Scientist: A tryptophan sits in a loop at this site, beside a helix rich in phenylalanines. The target is a bacterial STAS/SEC14 domain-containing protein: MFEKLPESLGNVVGYKATGTLSDADYKKLIPELDSLINEKGEIGLLLDFEEFDGWSLKAAFDDFRFAFKHHKKVKKFALVGDKKWEEEMAKLAKIFVFADARFFETSKIEDAWEWLKEGSKE

The starting design is an 81-residue minibinder: SLENLSIDELLARAKRLVRYIKREQARLGAGSPEVTEILMPAYIELALVLGRIAYLIRESGENAEEREDAIYNEIEEEINQ

A model of the two together, with the target as the first chain:
């Protein structure tokens, strides 16, 4: 499931992913992100994958469709975690969205928030 | 490499990846960190294939959104089978 993080502010939003992400989890998340994009124009996004266990195939497909649809609207993307493949996913997001995507270890989550808010609309 | 593949070839590869992932999840069980780690290369390749398809469609013309939706619907049908 996704839980919105309290550090979210303005056009910077973050979520913690817990367990195996489902199609239903993305069907709740995507409208919230679409609404923020429509309101702010461009956003910074943090996903905390520390407790992430995987995707259903539908969930992964939903994630990839969202990334491609909105690749110019997500200006900064921070993936927070401690697994090797999570870093690889952040590199893929950078290629597809042409936005600045970075991986942060869980212990560096405050650096991720500072980076996302750097140069954002104040 | 994906750079030399046509959209039809990329779509066929995406469908093969979907079938592979479905078989492995059915065999290994979904939702564990170990299964996620095993299947992550396949998920990454699927993302790369989808990205290449989207790039080629958008580069090619005016009805890109309609064509892109049609391709995504084909792949989603494969997922739902």
């Amino acid at each position: 499931m996704f839980e919105k993080l309290p550090e979210s502010l303005g056009n910077v939003v973050g979520y913690k992913a817990t367990g195996t992400l489902s199609d239903a989890d993305y069907k709740k998340l995507i409208p919230e992100l679409d609404s923020l994009i429509n309101e702010k124009g461009e956003i910074g996004l943090l996903l905390d994958f520390e407790e992430f266990d995987g995707w259903s195939l539908k969930a992964a497909f939903d994630d990839f469709r969202f990334a491609f649809k909105h690749h110019k609207k997500v200006k900064k993307f921070a993936l927070v975690g401690d697994k090797k493949w999570e870093e690889e996913m952040a590199k893929l997001a950078k290629i597809f969205v042409f936005a600045d995507a970075r991986f942060f270890e869980t212990s560096k989550i405050e650096d991720a928030w500072e980076w996302l808010k750097e140069g954002s609309k104040e | 490499s994906l750079e030399n593949l046509s959209i039809d070839e990329l779509l066929a590869r995406a469908k093969r990846l979907v079938r592979y992932i479905k078989r492995e999840q059915a065999r290994l069980g979904a939702g564990s960190p170990e299964v996620t780690e095993i299947l992550m290369p396949a998920y990454i390749e699927l993302a790369l294939v989808l990205g290449r398809i989207a790039y080629l469609i958008r580069e090619s013309g005016e009805n890109a959104e309609e064509r892109e939706d049609a391709i995504y619907n084909e792949i989603e049908e494969e997922i739902n089978q």

Colleague: Every structure and binding effect here comes from computation, not measurement. Each trial is compared with the current lead, initially the starting design.

Scientist: Is it true that Y43L, in the binder's second helix, binds more poorly than the current lead?

Colleague: Yes, predicted binding is weaker. Tyr43 hydrogen-bonds to the backbone of target Trp55 and lies against Trp55, Leu57 and Ala60. Leucine touches only Trp55 and has no hydroxyl for that bond. Elsewhere, binder Asn73 gains a hydrogen bond to target Arg65, while binder Tyr72 leaves target Phe61.

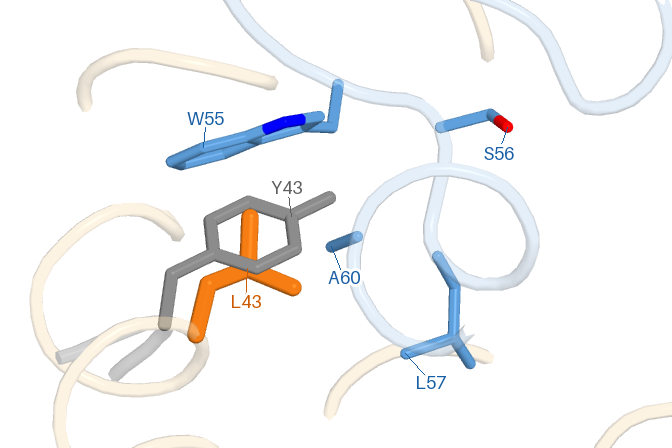
Y43L, with the old side chain gray, the new one orange, and target Trp55, Ser56, Leu57 and Ala60 blue. The close-ups each come from a single predicted structure, whose polar contacts are dashed; some don't hold up in repeat predictions, and the text doesn't count them.

Scientist: Would M40F, a turn earlier, leave binding unaffected?

Colleague: No, it is expected to drop. Met40 nestles against target Trp55 and Trp85. Phenylalanine keeps both and adds Glu88 and Met89, so the contacts alone don't explain the loss. Perhaps a rigid ring fits less comfortably than a flexible chain.

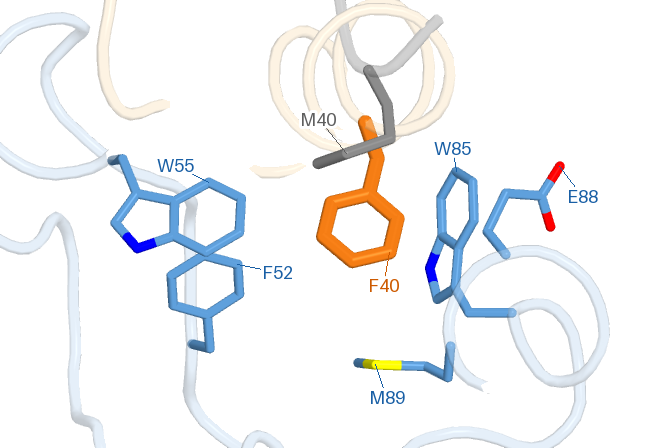
M40F with target Phe52, Trp55, Trp85, Glu88 and Met89.

Scientist: Would I75K, in the third helix, be a step backward?

Colleague: Yes, modelled binding worsens sharply. Ile75 rests on target Phe61, whereas the lysine variant cannot be placed reliably. A charge probably suits that nonpolar contact poorly.

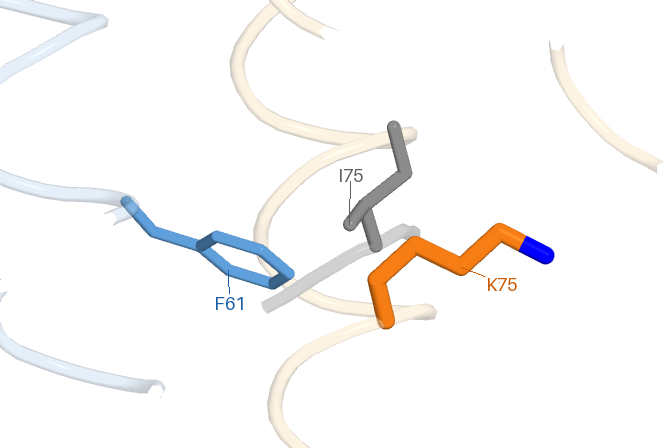
I75K beside target Phe61.

Scientist: Is Y43I a gain or a loss?

Colleague: A predicted loss. Isoleucine touches target Trp55 and Phe64 but gives up Leu57, Ala60 and the backbone hydrogen bond. Binder Asn73 again bonds to target Arg65, apparently without making up the difference.

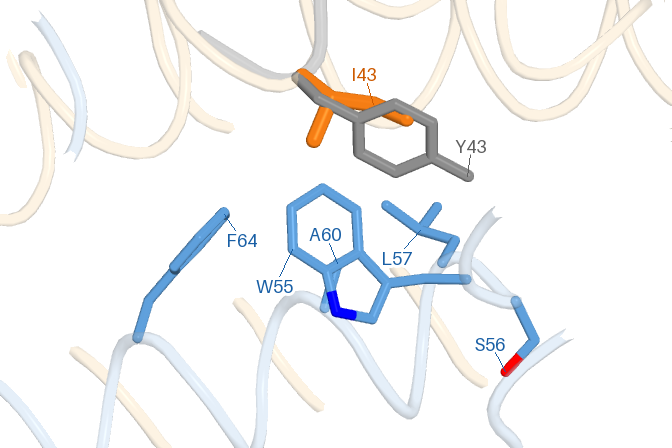
Y43I with target Trp55, Leu57, Ala60 and Phe64.

Scientist: Does Y43A bind more poorly than the current lead?

Colleague: Yes, far more poorly in the predictions, and its placement is uncertain. Alanine lacks both the hydroxyl and the bulk that tyrosine brings to target Trp55. Leucine and isoleucine retain some packing, which may be why they cost less.

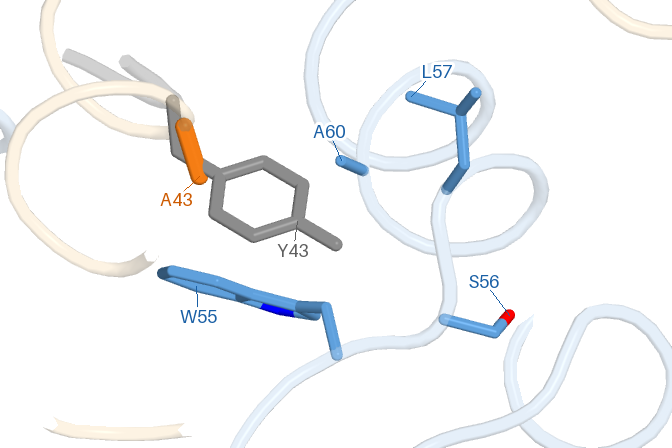
Y43A with target Trp55, Leu57 and Ala60.

Scientist: Is it true that M40I would leave binding unchanged?

Colleague: No, computed binding falls steeply. Isoleucine keeps target Trp85 and meets Glu88 but loses Trp55, and binder Pro33 parts from target Asp53. Being hydrophobic seems insufficient here: the shorter, branched chain may lack the reach.

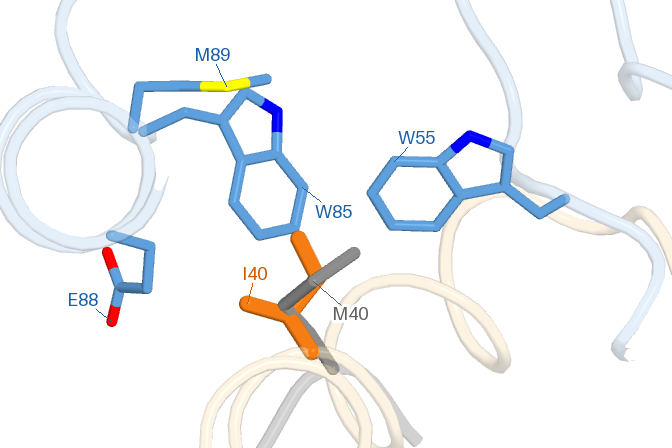
M40I with target Trp55, Trp85, Glu88 and Met89.

Scientist: Would I75R set the binder back?

Colleague: Yes, predicted binding is much worse. As with lysine, no dependable arrangement emerges to replace isoleucine's contact with target Phe61. Both results suggest that a long, positively charged side chain is unwelcome there.

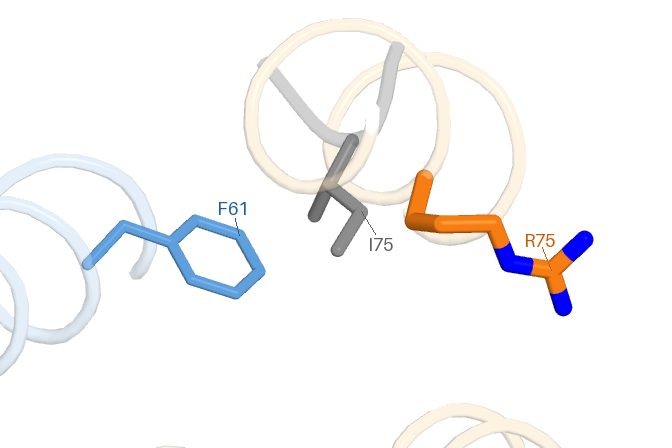
I75R beside target Phe61.

Scientist: Does A47K, in the second helix, come out as a gain or a loss?

Colleague: A loss, as modelled. Ala47 touches target Phe64. Lysine instead reaches Ala60, Leu92 and Phe96 on the target and forms a salt bridge with Asp63. Other packing appears elsewhere, though binder Gly31 loses its backbone hydrogen bond to target Thr20. Stripping water from a charge among nonpolar residues may cost more than the salt bridge returns.

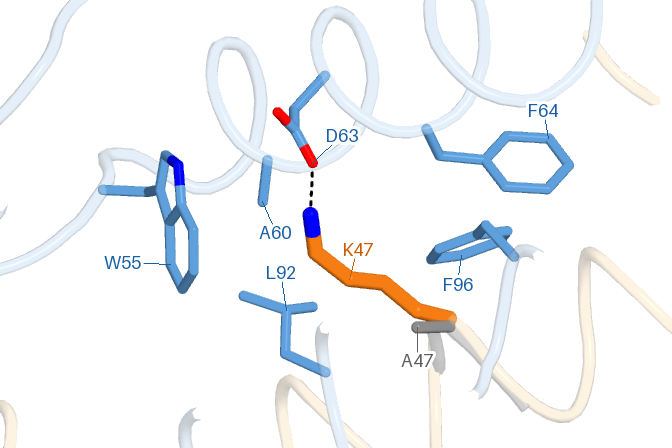
A47K with target Ala60, Asp63, Phe64, Leu92 and Phe96.

Scientist: Is M40E a poorer binder than the current lead?

Colleague: Yes, by a wide predicted margin. Glutamate loses both target tryptophans and lies close to target Glu88, where the negative charges probably repel. Binder Val18, Gly31 and Pro33 also lose contacts, so the disturbance spreads.

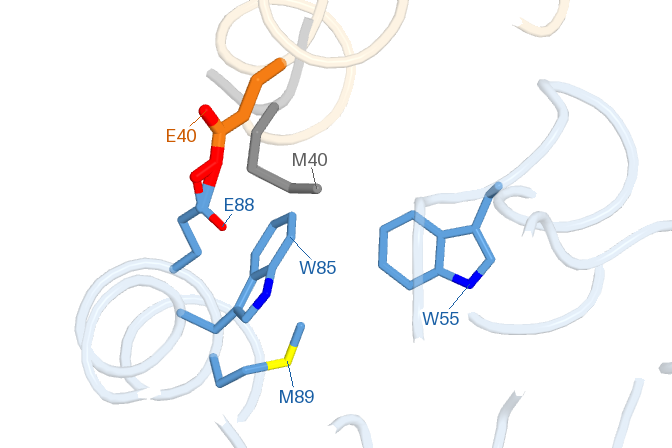
M40E with target Trp55, Trp85, Glu88 and Met89.

Scientist: Would binding stay the same with I79D, near the end of the third helix?

Colleague: No, a large drop is expected. Ile79 fits against target Leu57, Lys58 and Phe61, while aspartate keeps only Leu57. Binder Lys22 and Tyr43 also lose touch with that leucine. A short, charged group seems a poor cover for this largely nonpolar patch.

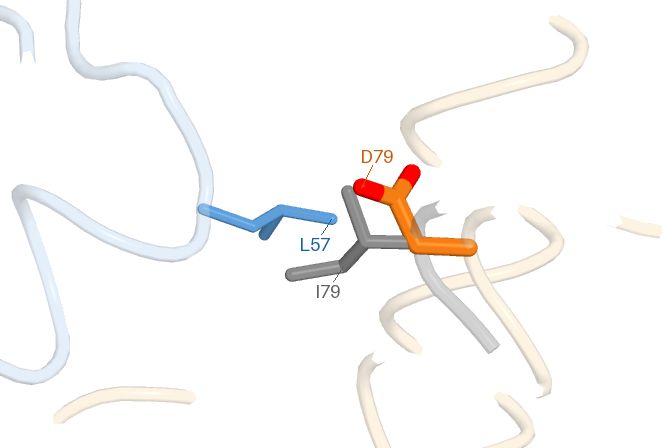
I79D beside target Leu57, with the old binder laid onto the new pose.

Scientist: Would I79Q be a step backward?

Colleague: Yes, a big one in the predictions. The variant's position is too uncertain to say what becomes of isoleucine's contacts. Glutamine is polar but neutral, which suggests that aspartate's problem goes beyond charge to the loss of hydrophobic surface.

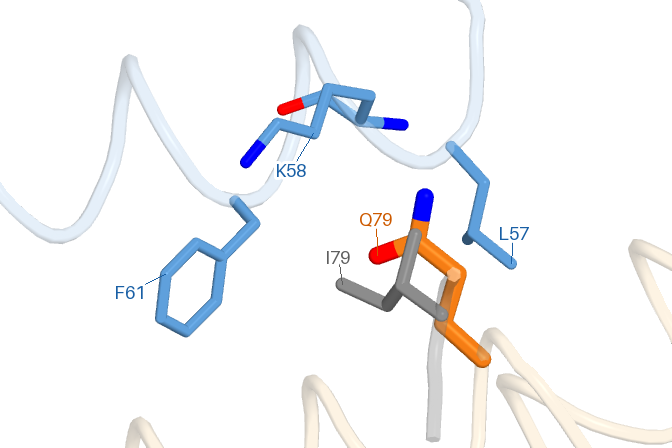
I79Q with target Leu57, Lys58 and Phe61.

Scientist: And M40G, gain or loss?

Colleague: A heavy computed loss. Without a side chain to meet the target's tryptophans, glycine makes no lasting contact, and it may also loosen the helix. Binder Glu76 picks up target Lys58, but binder Gly31 loses its bond to target Thr20.

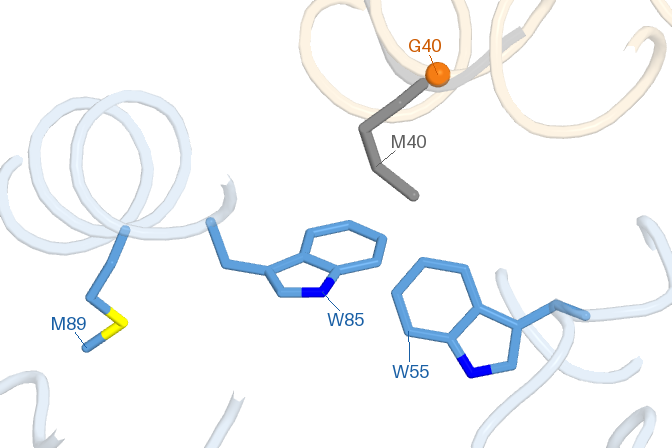
M40G with target Trp55, Trp85 and Met89.

Scientist: Is it true that L50I, in the second helix, binds more poorly than the current lead?

Colleague: No, predicted binding is comparable. Leu50 lies against target Phe61 and Phe64, and isoleucine against Phe61 and Phe68. Exchanging one aromatic neighbor for another looks like an even trade. The mutation is not kept, so the starting design remains the current lead.

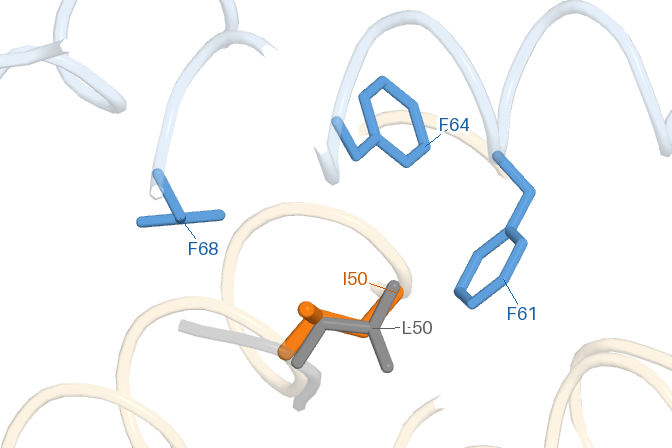
L50I with target Phe61, Phe64 and Phe68.

Scientist: Would E37L, early in the second helix, leave binding unaffected?

Colleague: No, binding is predicted to rise. Glu37 touches target Trp85, and leucine touches both Trp85 and Lys84. A nonpolar side chain plausibly makes a better partner for the ring and for lysine's hydrocarbon stem. Binder Pro33 and Tyr43 gain target Trp85 and Phe64 respectively, although binder Gly31 loses its hydrogen bond and binder Thr36 its packing against target Asp53. E37L is carried into the current lead.

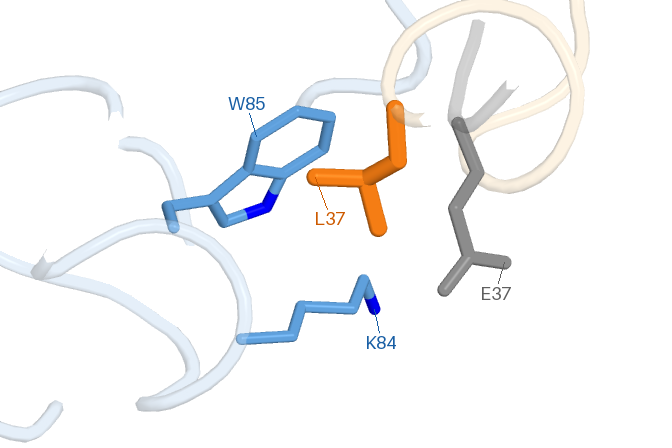
E37L with target Lys84 and Trp85.

Scientist: Would S32N, in the loop before that helix, be a step backward?

Colleague: No, more like standing still, as modelled. Serine and asparagine both merely graze target Asp53, so swapping these small polar residues probably changes little. The current lead keeps Ser32.

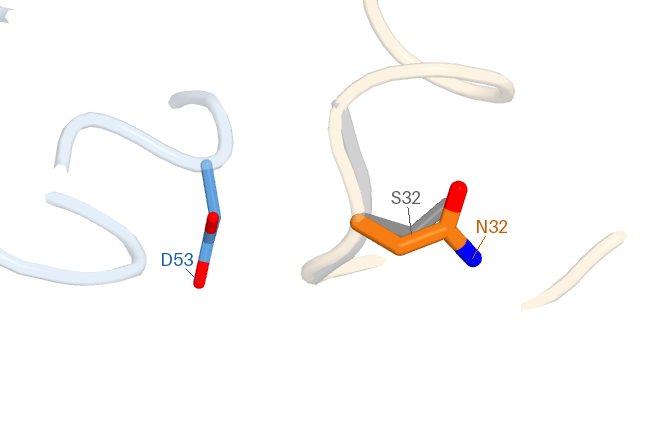
S32N beside target Asp53.

Scientist: Is L46F, in the second helix, a gain or a loss?

Colleague: A predicted gain. Leu46 only brushes target Leu57 and Phe64, whereas phenylalanine settles against both and against Phe61. The larger ring appears to fill space that leucine leaves open, even though binder Tyr43 gives up its contact with target Leu57. L46F joins the current lead.

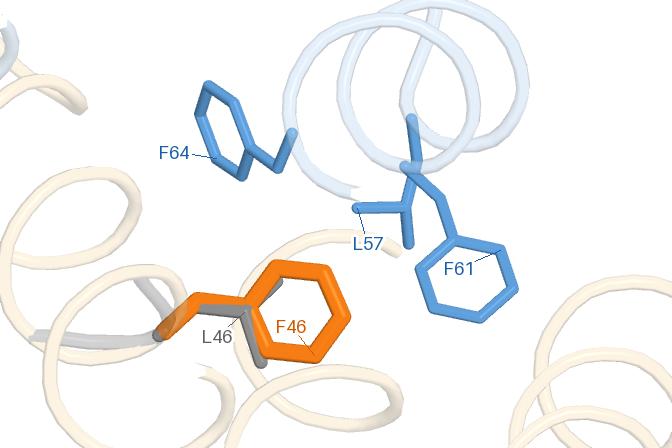
L46F with target Leu57, Phe61 and Phe64.

Scientist: Which design is best overall?

Colleague: The one carrying E37L and L46F. It is predicted to bind far better than the start, with a confidently modelled interface. Its sequence is: SLENLSIDELLARAKRLVRYIKREQARLGAGSPEVTLILMPAYIEFALVLGRIAYLIRESGENAEEREDAIYNEIEEEINQ

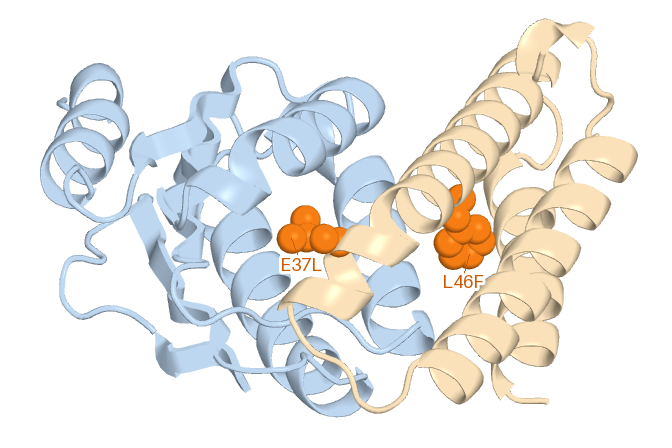
The whole final complex, with the target pale blue, the binder pale orange, and the E37L and L46F side chains as orange spheres.

Scientist: So what does this target want from a binder?

Colleague: The predictions favor close hydrophobic cover of target Leu57, Phe61 and Phe64. The binder supplies it with a ring at Phe46, leucine or isoleucine at position 50, and Ile75 and Ile79, while its first helix also leans on target Leu57. Around the target's tryptophans, they favor binder Tyr43 for packing plus a hydrogen bond to the backbone, a long, flexible Met40 that reaches target Trp55, and a nonpolar Leu37 beside target Trp85.

On the binder, they disfavor positive charge at position 75, polar or acidic residues at 79, lysine in place of small Ala47, and aliphatic replacements for Tyr43. Phenylalanine, isoleucine, glutamate and glycine all fall short of Met40. Extra contacts alone are not enough: the predicted gains come from matching nonpolar side chains to nonpolar surfaces that seem to have room for them.